Designing a minibinder against adenine phosphoribosyltransferase

The target is adenine phosphoribosyltransferase from Nitrososphaerales, possibly a single domain of it: MEIQKDAIKPRQNVLIADDLIATGGSAIAAAHLIEKLGGIVAGFAFVIELANLNGANRLRTLGYNVQSLVVYK

The starting binder is: SSPEEREKFRRLQEALNAVIEAGEFTPEDRRALREALIEFAAAVAGNRGVPLRQRAVVFLVRASPLTEEELRGINAWLRRARRRLRRRQQ

Predicted complex (target, then binder):
Amino acid sequence: MEIQKDAIKPRQNVLIADDLIATGGSAIAAAHLIEKLGGIVAGFAFVIELANLNGANRLRTLGYNVQSLVVYK
Amino acid sequence: SSPEEREKFRRLQEALNAVIEAGEFTPEDRRALREALIEFAAAVAGNRGVPLRQRAVVFLVRASPLTEEELRGINAWLRRARRRLRRRQQ
């Protein structure tokens, strides 16, 4: 079951989640969408981070808070 | 952490371990891992005692096909993780 994204209200805090972070493209696109709708990206949560593909660091460089359950290099 | 949060976290760990043991990141395993993540995130984000404005709504990124580079990296990582796991079982 997927948590519905509808009803993102202005200034709604949003935690963006995904099972995997590799290069970060999908995550960045999701953040831009949330912000375009008036939401606030509170952070990202991932299960698996492939650190050698640098996606989580891209997000951190853009100013986002990023948490990963498992980080592999 | 509540008993529900701990149970959902345990199931998330089980889903991750299943992916590691398979050594290959398949669409079916990804779906299962994403379902476990949603269950855990919902338990953590639960509405108990916290006003709605202070809660984060969880937005699960819609899964898209992984690039060949991404899949290759994940599979290599999974195989290394599987080797470590199997050594500990000795």

All structures and changes in binding here are predictions, not measurements.

1. The first mutant swaps R to A at position 34, F to Y at 59 and V to A at 61. Binder R34 forms salt bridges with target D18 and D19, F59 packs against target I16, A30 and I34, and V61 meets target D18. Is this bad news for predicted binding? Yes, and no reliable pose emerges. Lost charge pairing may contribute, but the swaps cannot be separated. The starting binder remains the incumbent, the best design so far and the parent of the next mutant.

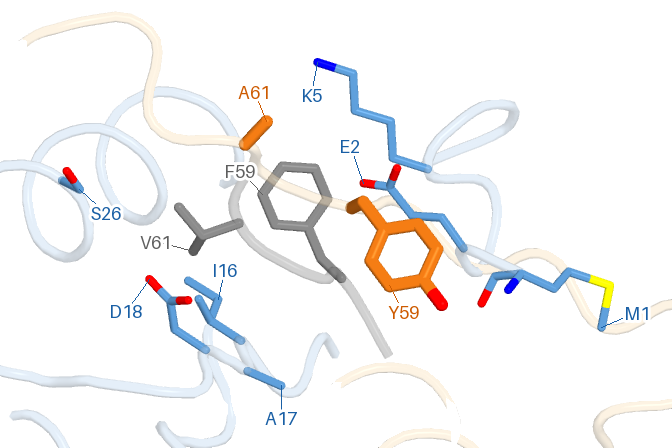
F to Y at 59 and V to A at 61, overlaid on the earlier pose near target I16, A17 and D18, with old side chains gray, new ones orange and target residues blue. Only one of the repeated predictions is pictured each time, with dashes for its possible hydrogen bonds; some don't hold up in repeat predictions, and the text doesn't count them.

2. Next come L to A at position 12, R to K at 30 and V to T at 57. The old residues touch target L69, D19 and Q12, respectively. Do these swaps weaken or strengthen predicted binding? They weaken it sharply. The pose is uncertain, so no single cause can be named.

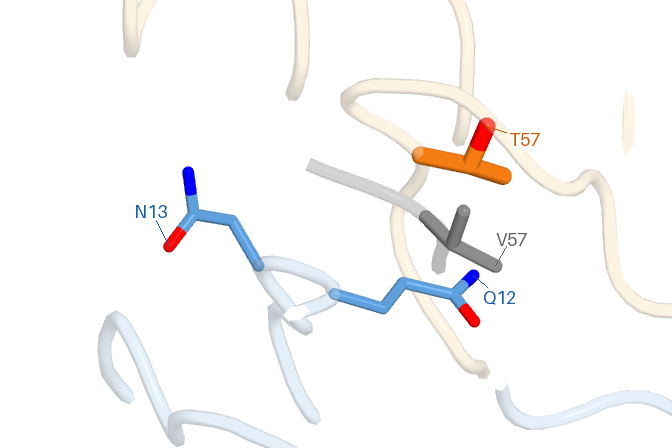
V to T at 57, beside target Q12 and N13.

3. Binder L37, in the second helix, packs against target A17, D18 and V47. Is a mutant with L to M at position 37 predicted to bind more strongly than the incumbent? No, more weakly, with no dependable pose. Branched leucine probably fits here better than the longer, more flexible methionine.

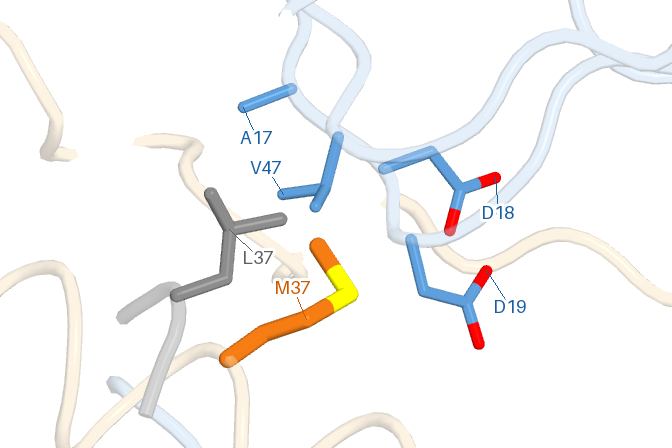
L to M at 37, near target A17, D18 and V47.

4. This mutant has R to L at position 30, R to H at 53 and E to D at 69. Binder R30 forms a salt bridge with target D19, while the other two only graze target N13 and L53. True or false: predicted binding falls below the incumbent's. True, by a wide margin, and the pose is unresolved. Leucine cannot pair with an aspartate's charge, making position 30 a plausible but unproven cause.

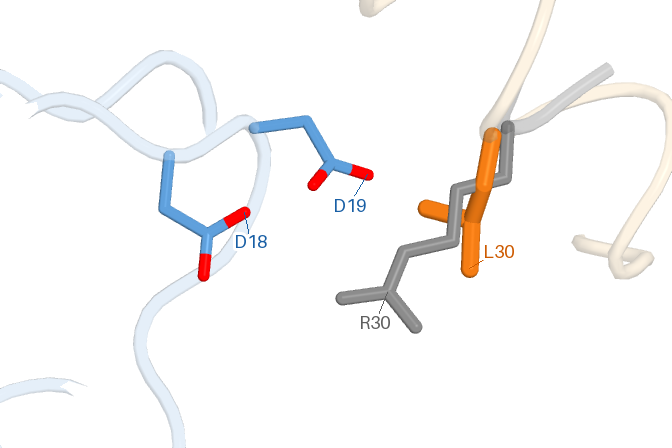
R to L at 30, overlaid on the earlier pose by target D18 and D19.

5. Binder V57, in the strand, touches target Q12 and makes backbone hydrogen bonds with N13 and L15. Is V to L at position 57 bad news for modelled binding? Yes. With no trustworthy pose, the contacts offer no explanation.

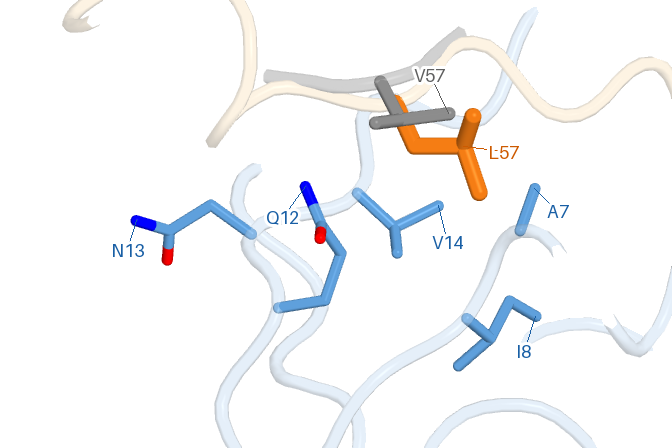
V to L at 57, near target Q12, N13 and V14.

6. Binder W77, in the third helix, covers target I48, L50, V70 and Y72. Does W to V at position 77 weaken or strengthen predicted binding? It weakens it greatly, leaving the pose in doubt. Valine is probably too short to reach this hydrophobic patch.

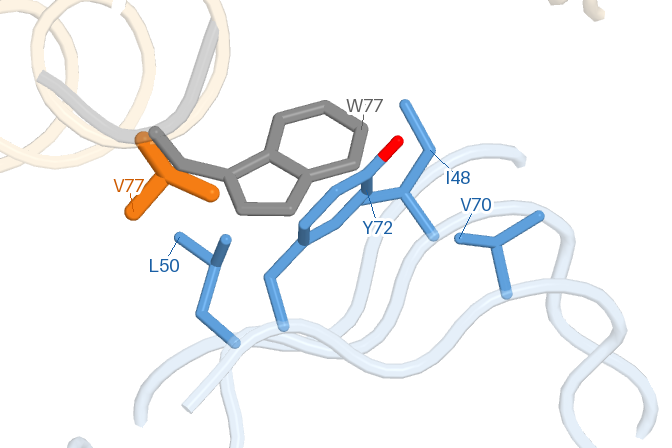
W to V at 77, facing target I48, L50, V70 and Y72.

7. Binder F59 packs against target I16, A30 and I34 while its backbone bonds to L15 and A17. Does F to I at position 59 give a stronger predicted binder than the incumbent? Yes, and it takes over. I59 keeps the backbone bonds and now packs against target I3, I8, V14 and I34, while binder V58 gains contact with target L15. Isoleucine favors strands and probably suits this aliphatic pocket better than a ring.

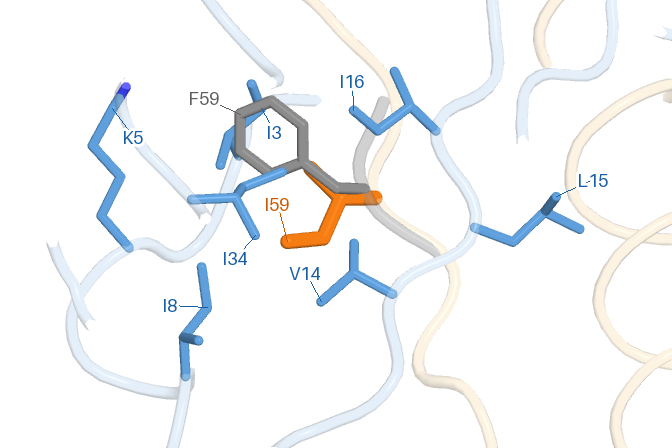
F to I at 59, among target I3, I8, V14 and I34.

8. Now take V to K at position 57, V to M at 61 and W to H at 77. The valines touch target Q12 and D18, respectively, and the tryptophan touches V70 and Y72. True or false: predicted binding suffers. False; it improves, and the incumbent takes all three swaps. Binder K57 hydrogen-bonds to the backbone of target A7, M61 reaches target M1, I16, D18, S26, A27 and A30, and H77 keeps only Y72. Methionine's reach may help, though the credit cannot be divided.

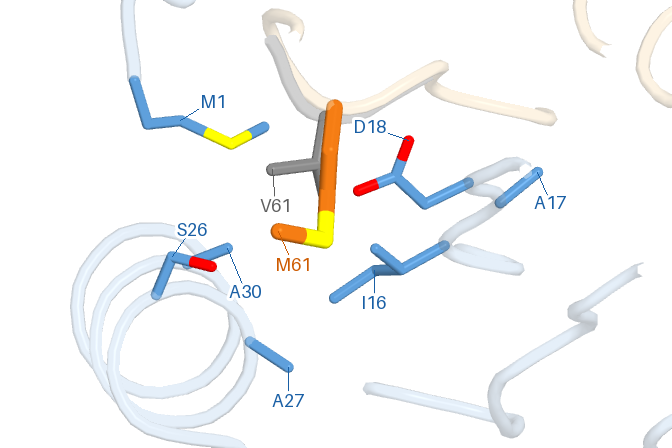
V to M at 61, among target M1, I16, D18, S26, A27 and A30.

9. Binder I74, in the third helix, rests on target L20 and L50. Is I to L at position 74 bad news for predicted binding? No, it is good news, and the swap stays. L74 meets target Y72 instead, and binder E70 gains target L53, though K57 loses its hydrogen bond to A7. Leucine's greater liking for helices may help this one settle.

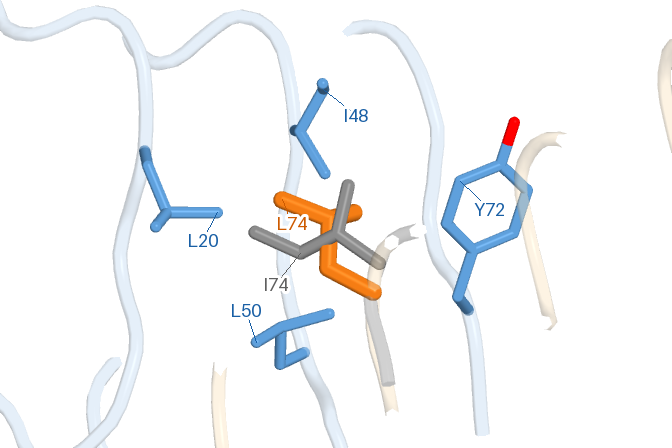
I to L at 74, near target L20, I48, L50 and Y72.

10. This mutant combines F to I at position 25, I to G at 59 and H to W at 77. Binder F25 brushes target D19 and I48, I59 packs against I3, I8 and V14, and H77 touches Y72. Does predicted binding weaken or strengthen? It weakens severely. Binder I25 makes no lasting contact, and although W77 regains target V70, G59 keeps only its backbone bonds. The emptied pocket is a likely cost.

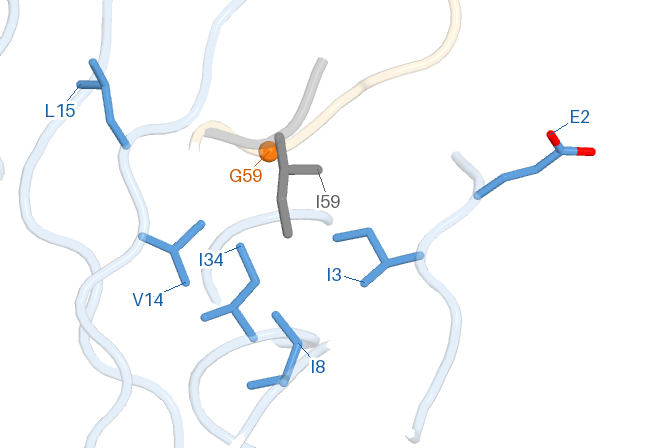
I to G at 59, near target I3, I8 and V14.

11. Binder M61, just past the strand, lies against target I16, D18, S26, A27 and A30. Is the mutant with M to F at position 61 expected to outbind the incumbent? No, it is much weaker. Of that packing, F61 retains only I16 and A30, and binder I59 loses target I3. A rigid ring apparently cannot follow the space that methionine fills.

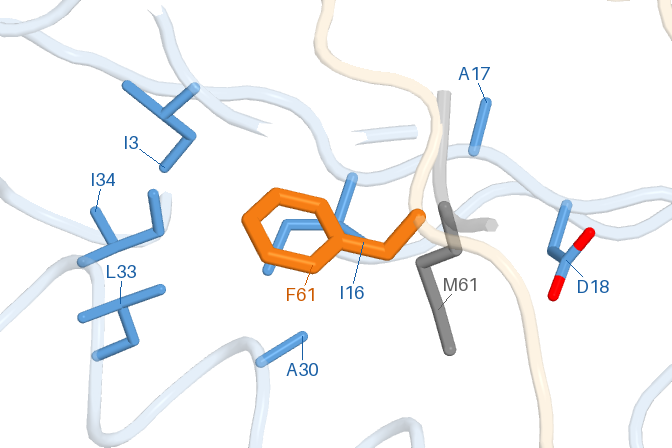
M to F at 61, near target I16, D18 and A30.

12. Consider I to L at position 20, K to R at 57 and R to F at 62. Binder I20 grazes target Y72, K57 packs against A7 and Q12, and R62 touches M1. True or false: the mutant is predicted to bind less well than the incumbent. True, far less well. No convincing pose emerges to show why.

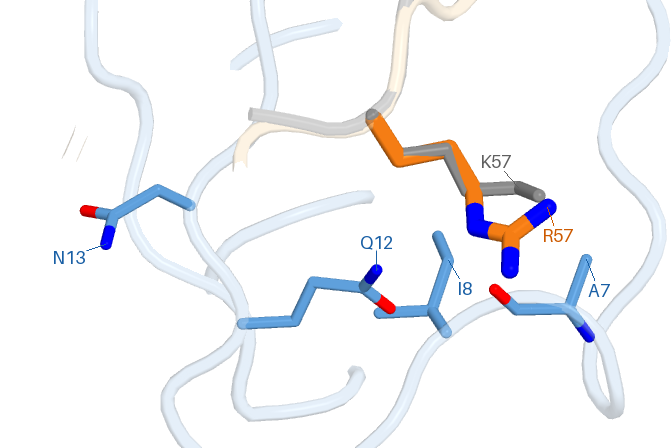
K to R at 57, beside target A7 and Q12.

13. Here L to M at position 37 joins R to V at 62 and L to Q at 78. Binder L37 contacts target A17, D18 and V47, R62 meets M1, and L78 skims Y72. Is this bad news for computed binding? Yes, very bad, and the pose is unreliable. Methionine at 37 hurt on its own, so it probably contributes.

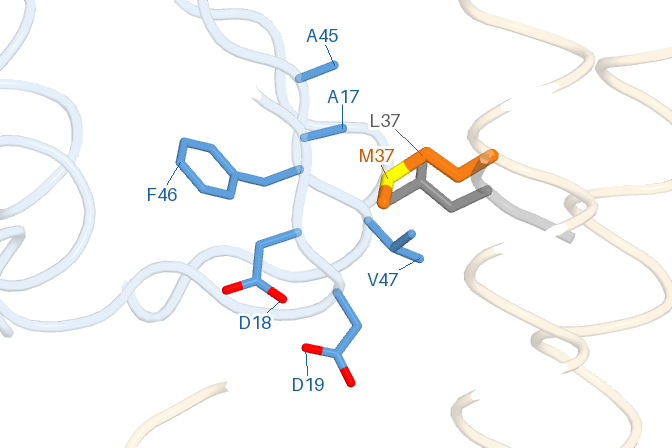
L to M at 37, near target A17, D18 and V47.

14. The swaps are L to G at position 33, I to P at 59 and L to F at 60. Binder L33 touches target D19 and V47, I59 bonds to the backbone of L15 and A17, and L60 packs against A17. Do they weaken or strengthen modelled binding? They weaken it drastically, with no settled pose. Proline lacks the amide hydrogen used in strand pairing, and glycine destabilizes helices, so either could be responsible.

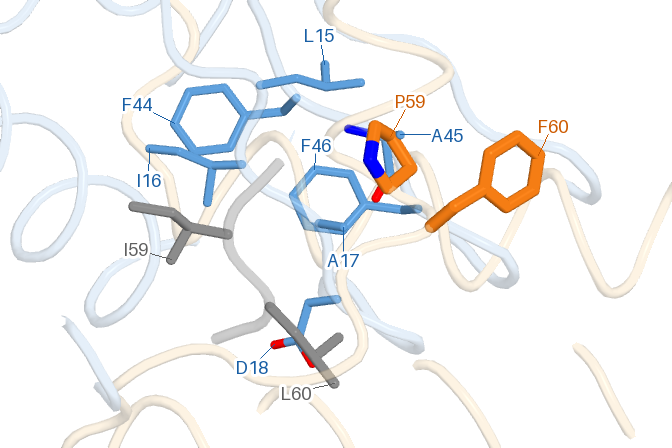
I to P at 59 and L to F at 60, overlaid on the earlier pose along target L15, I16 and A17.

15. This mutant carries L to F at position 16, F to Y at 25 and G to I at 73. Binder L16 packs against target V47, I48, L69 and V70, F25 brushes D19 and I48, and G73 has no stable contact. Is it a stronger predicted binder than the incumbent? Yes, and all three swaps carry forward. Binder F16 holds target V47, I48 and V70, Y25 hydrogen-bonds to D19, and I73 covers L50 and L53. The added hydroxyl and hydrophobic packing may both help, but neither is tested alone.

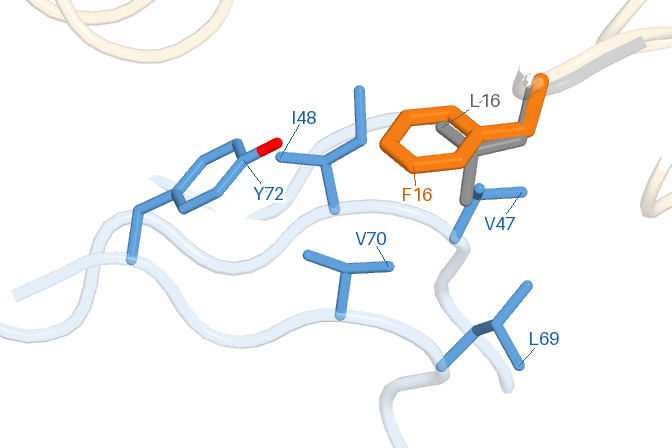
L to F at 16, near target V47, I48, L69 and V70.

16. Next are E to R at position 35, V to L at 50 and R to D at 53. Of these, only binder R53 holds the target, by a backbone hydrogen bond to N13. True or false: predicted binding drops. False; it is about the same, and the incumbent stays. None of the new residues keeps a contact, but binder R55 gains a backbone bond to target Q12, perhaps offsetting the loss.

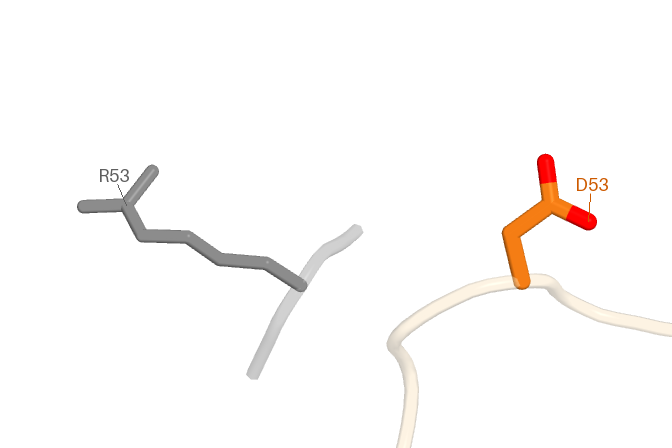
R to D at 53, with the old binder overlaid on the new pose and no target residue near enough to draw.

17. Take F to I at position 16, R to E at 34 and L to Y at 60. Binder F16 touches target V47, I48 and V70, R34 pairs with D18 and D19, and L60 meets A17. Is this bad news for predicted binding? Yes, and the drop is large. Binder I16 trades target I48 for L69, Y60 adds D18, and E34 loses contact altogether. Repulsion between glutamate and the aspartates is a likely factor.

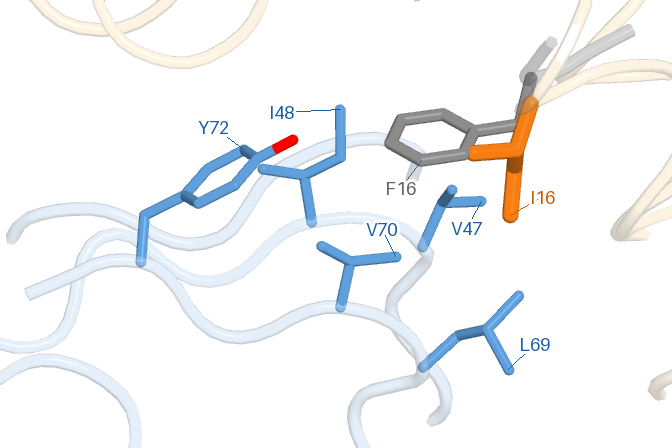
F to I at 16, near target V47, I48, L69 and V70.

18. Binder A56, just before the strand, touches target N13 and V14. Does A to V at position 56 weaken or strengthen predicted binding? Neither; it holds about steady, so the incumbent stays. V56 also reaches target L15, apparently to little benefit.

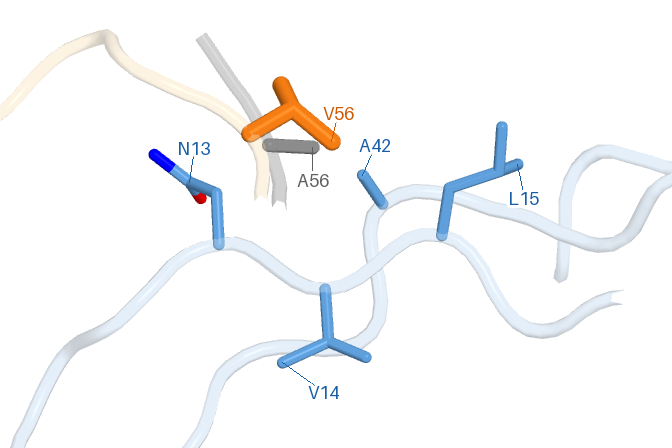
A to V at 56, beside target N13, V14 and L15.

The best design overall is mutant 15, which has a confidently modelled interface and is predicted to bind far better than the start: SSPEEREKFRRLQEAFNAVIEAGEYTPEDRRALREALIEFAAAVAGNRGVPLRQRAKVILMRASPLTEEELRILNAHLRRARRRLRRRQQ

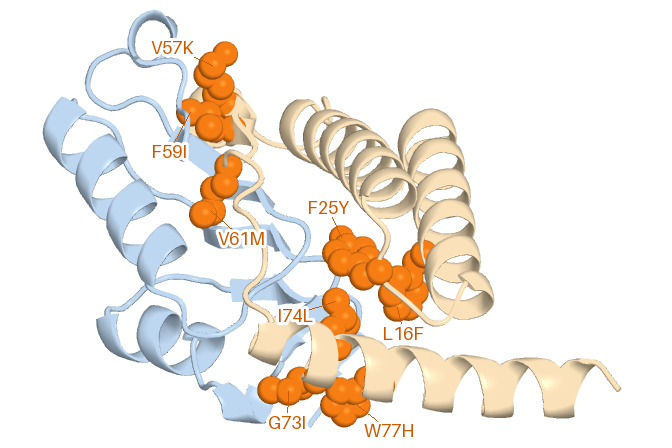
The final complex, with the target pale blue, the binder pale orange and side chains changed from the start as orange spheres.

The predictions favor a binder whose strand pairs with the backbone of target N13, L15 and A17. Along it, they prefer isoleucine at binder position 59, facing target I3, I8 and V14, and flexible methionine at 61, reaching I16, S26, A27 and A30. Target D18 and D19 appear to want positive or hydrogen-bonding partners, supplied by binder R30, R34 and Y25. The target's hydrophobic face, including V47, I48, L50, L53, V70 and Y72, suits binder F16, L37, I73 and L74, with a ring at 77. Binder K57, H77, F16, Y25 and I73 arrived in groups, so their individual value is uncertain.

The predictions disfavor methionine at binder position 37, leucine at 57, phenylalanine at 61 and valine at 77. Less directly, they argue against glycine or proline at 59 and against removing or reversing the positive charges at 30 and 34.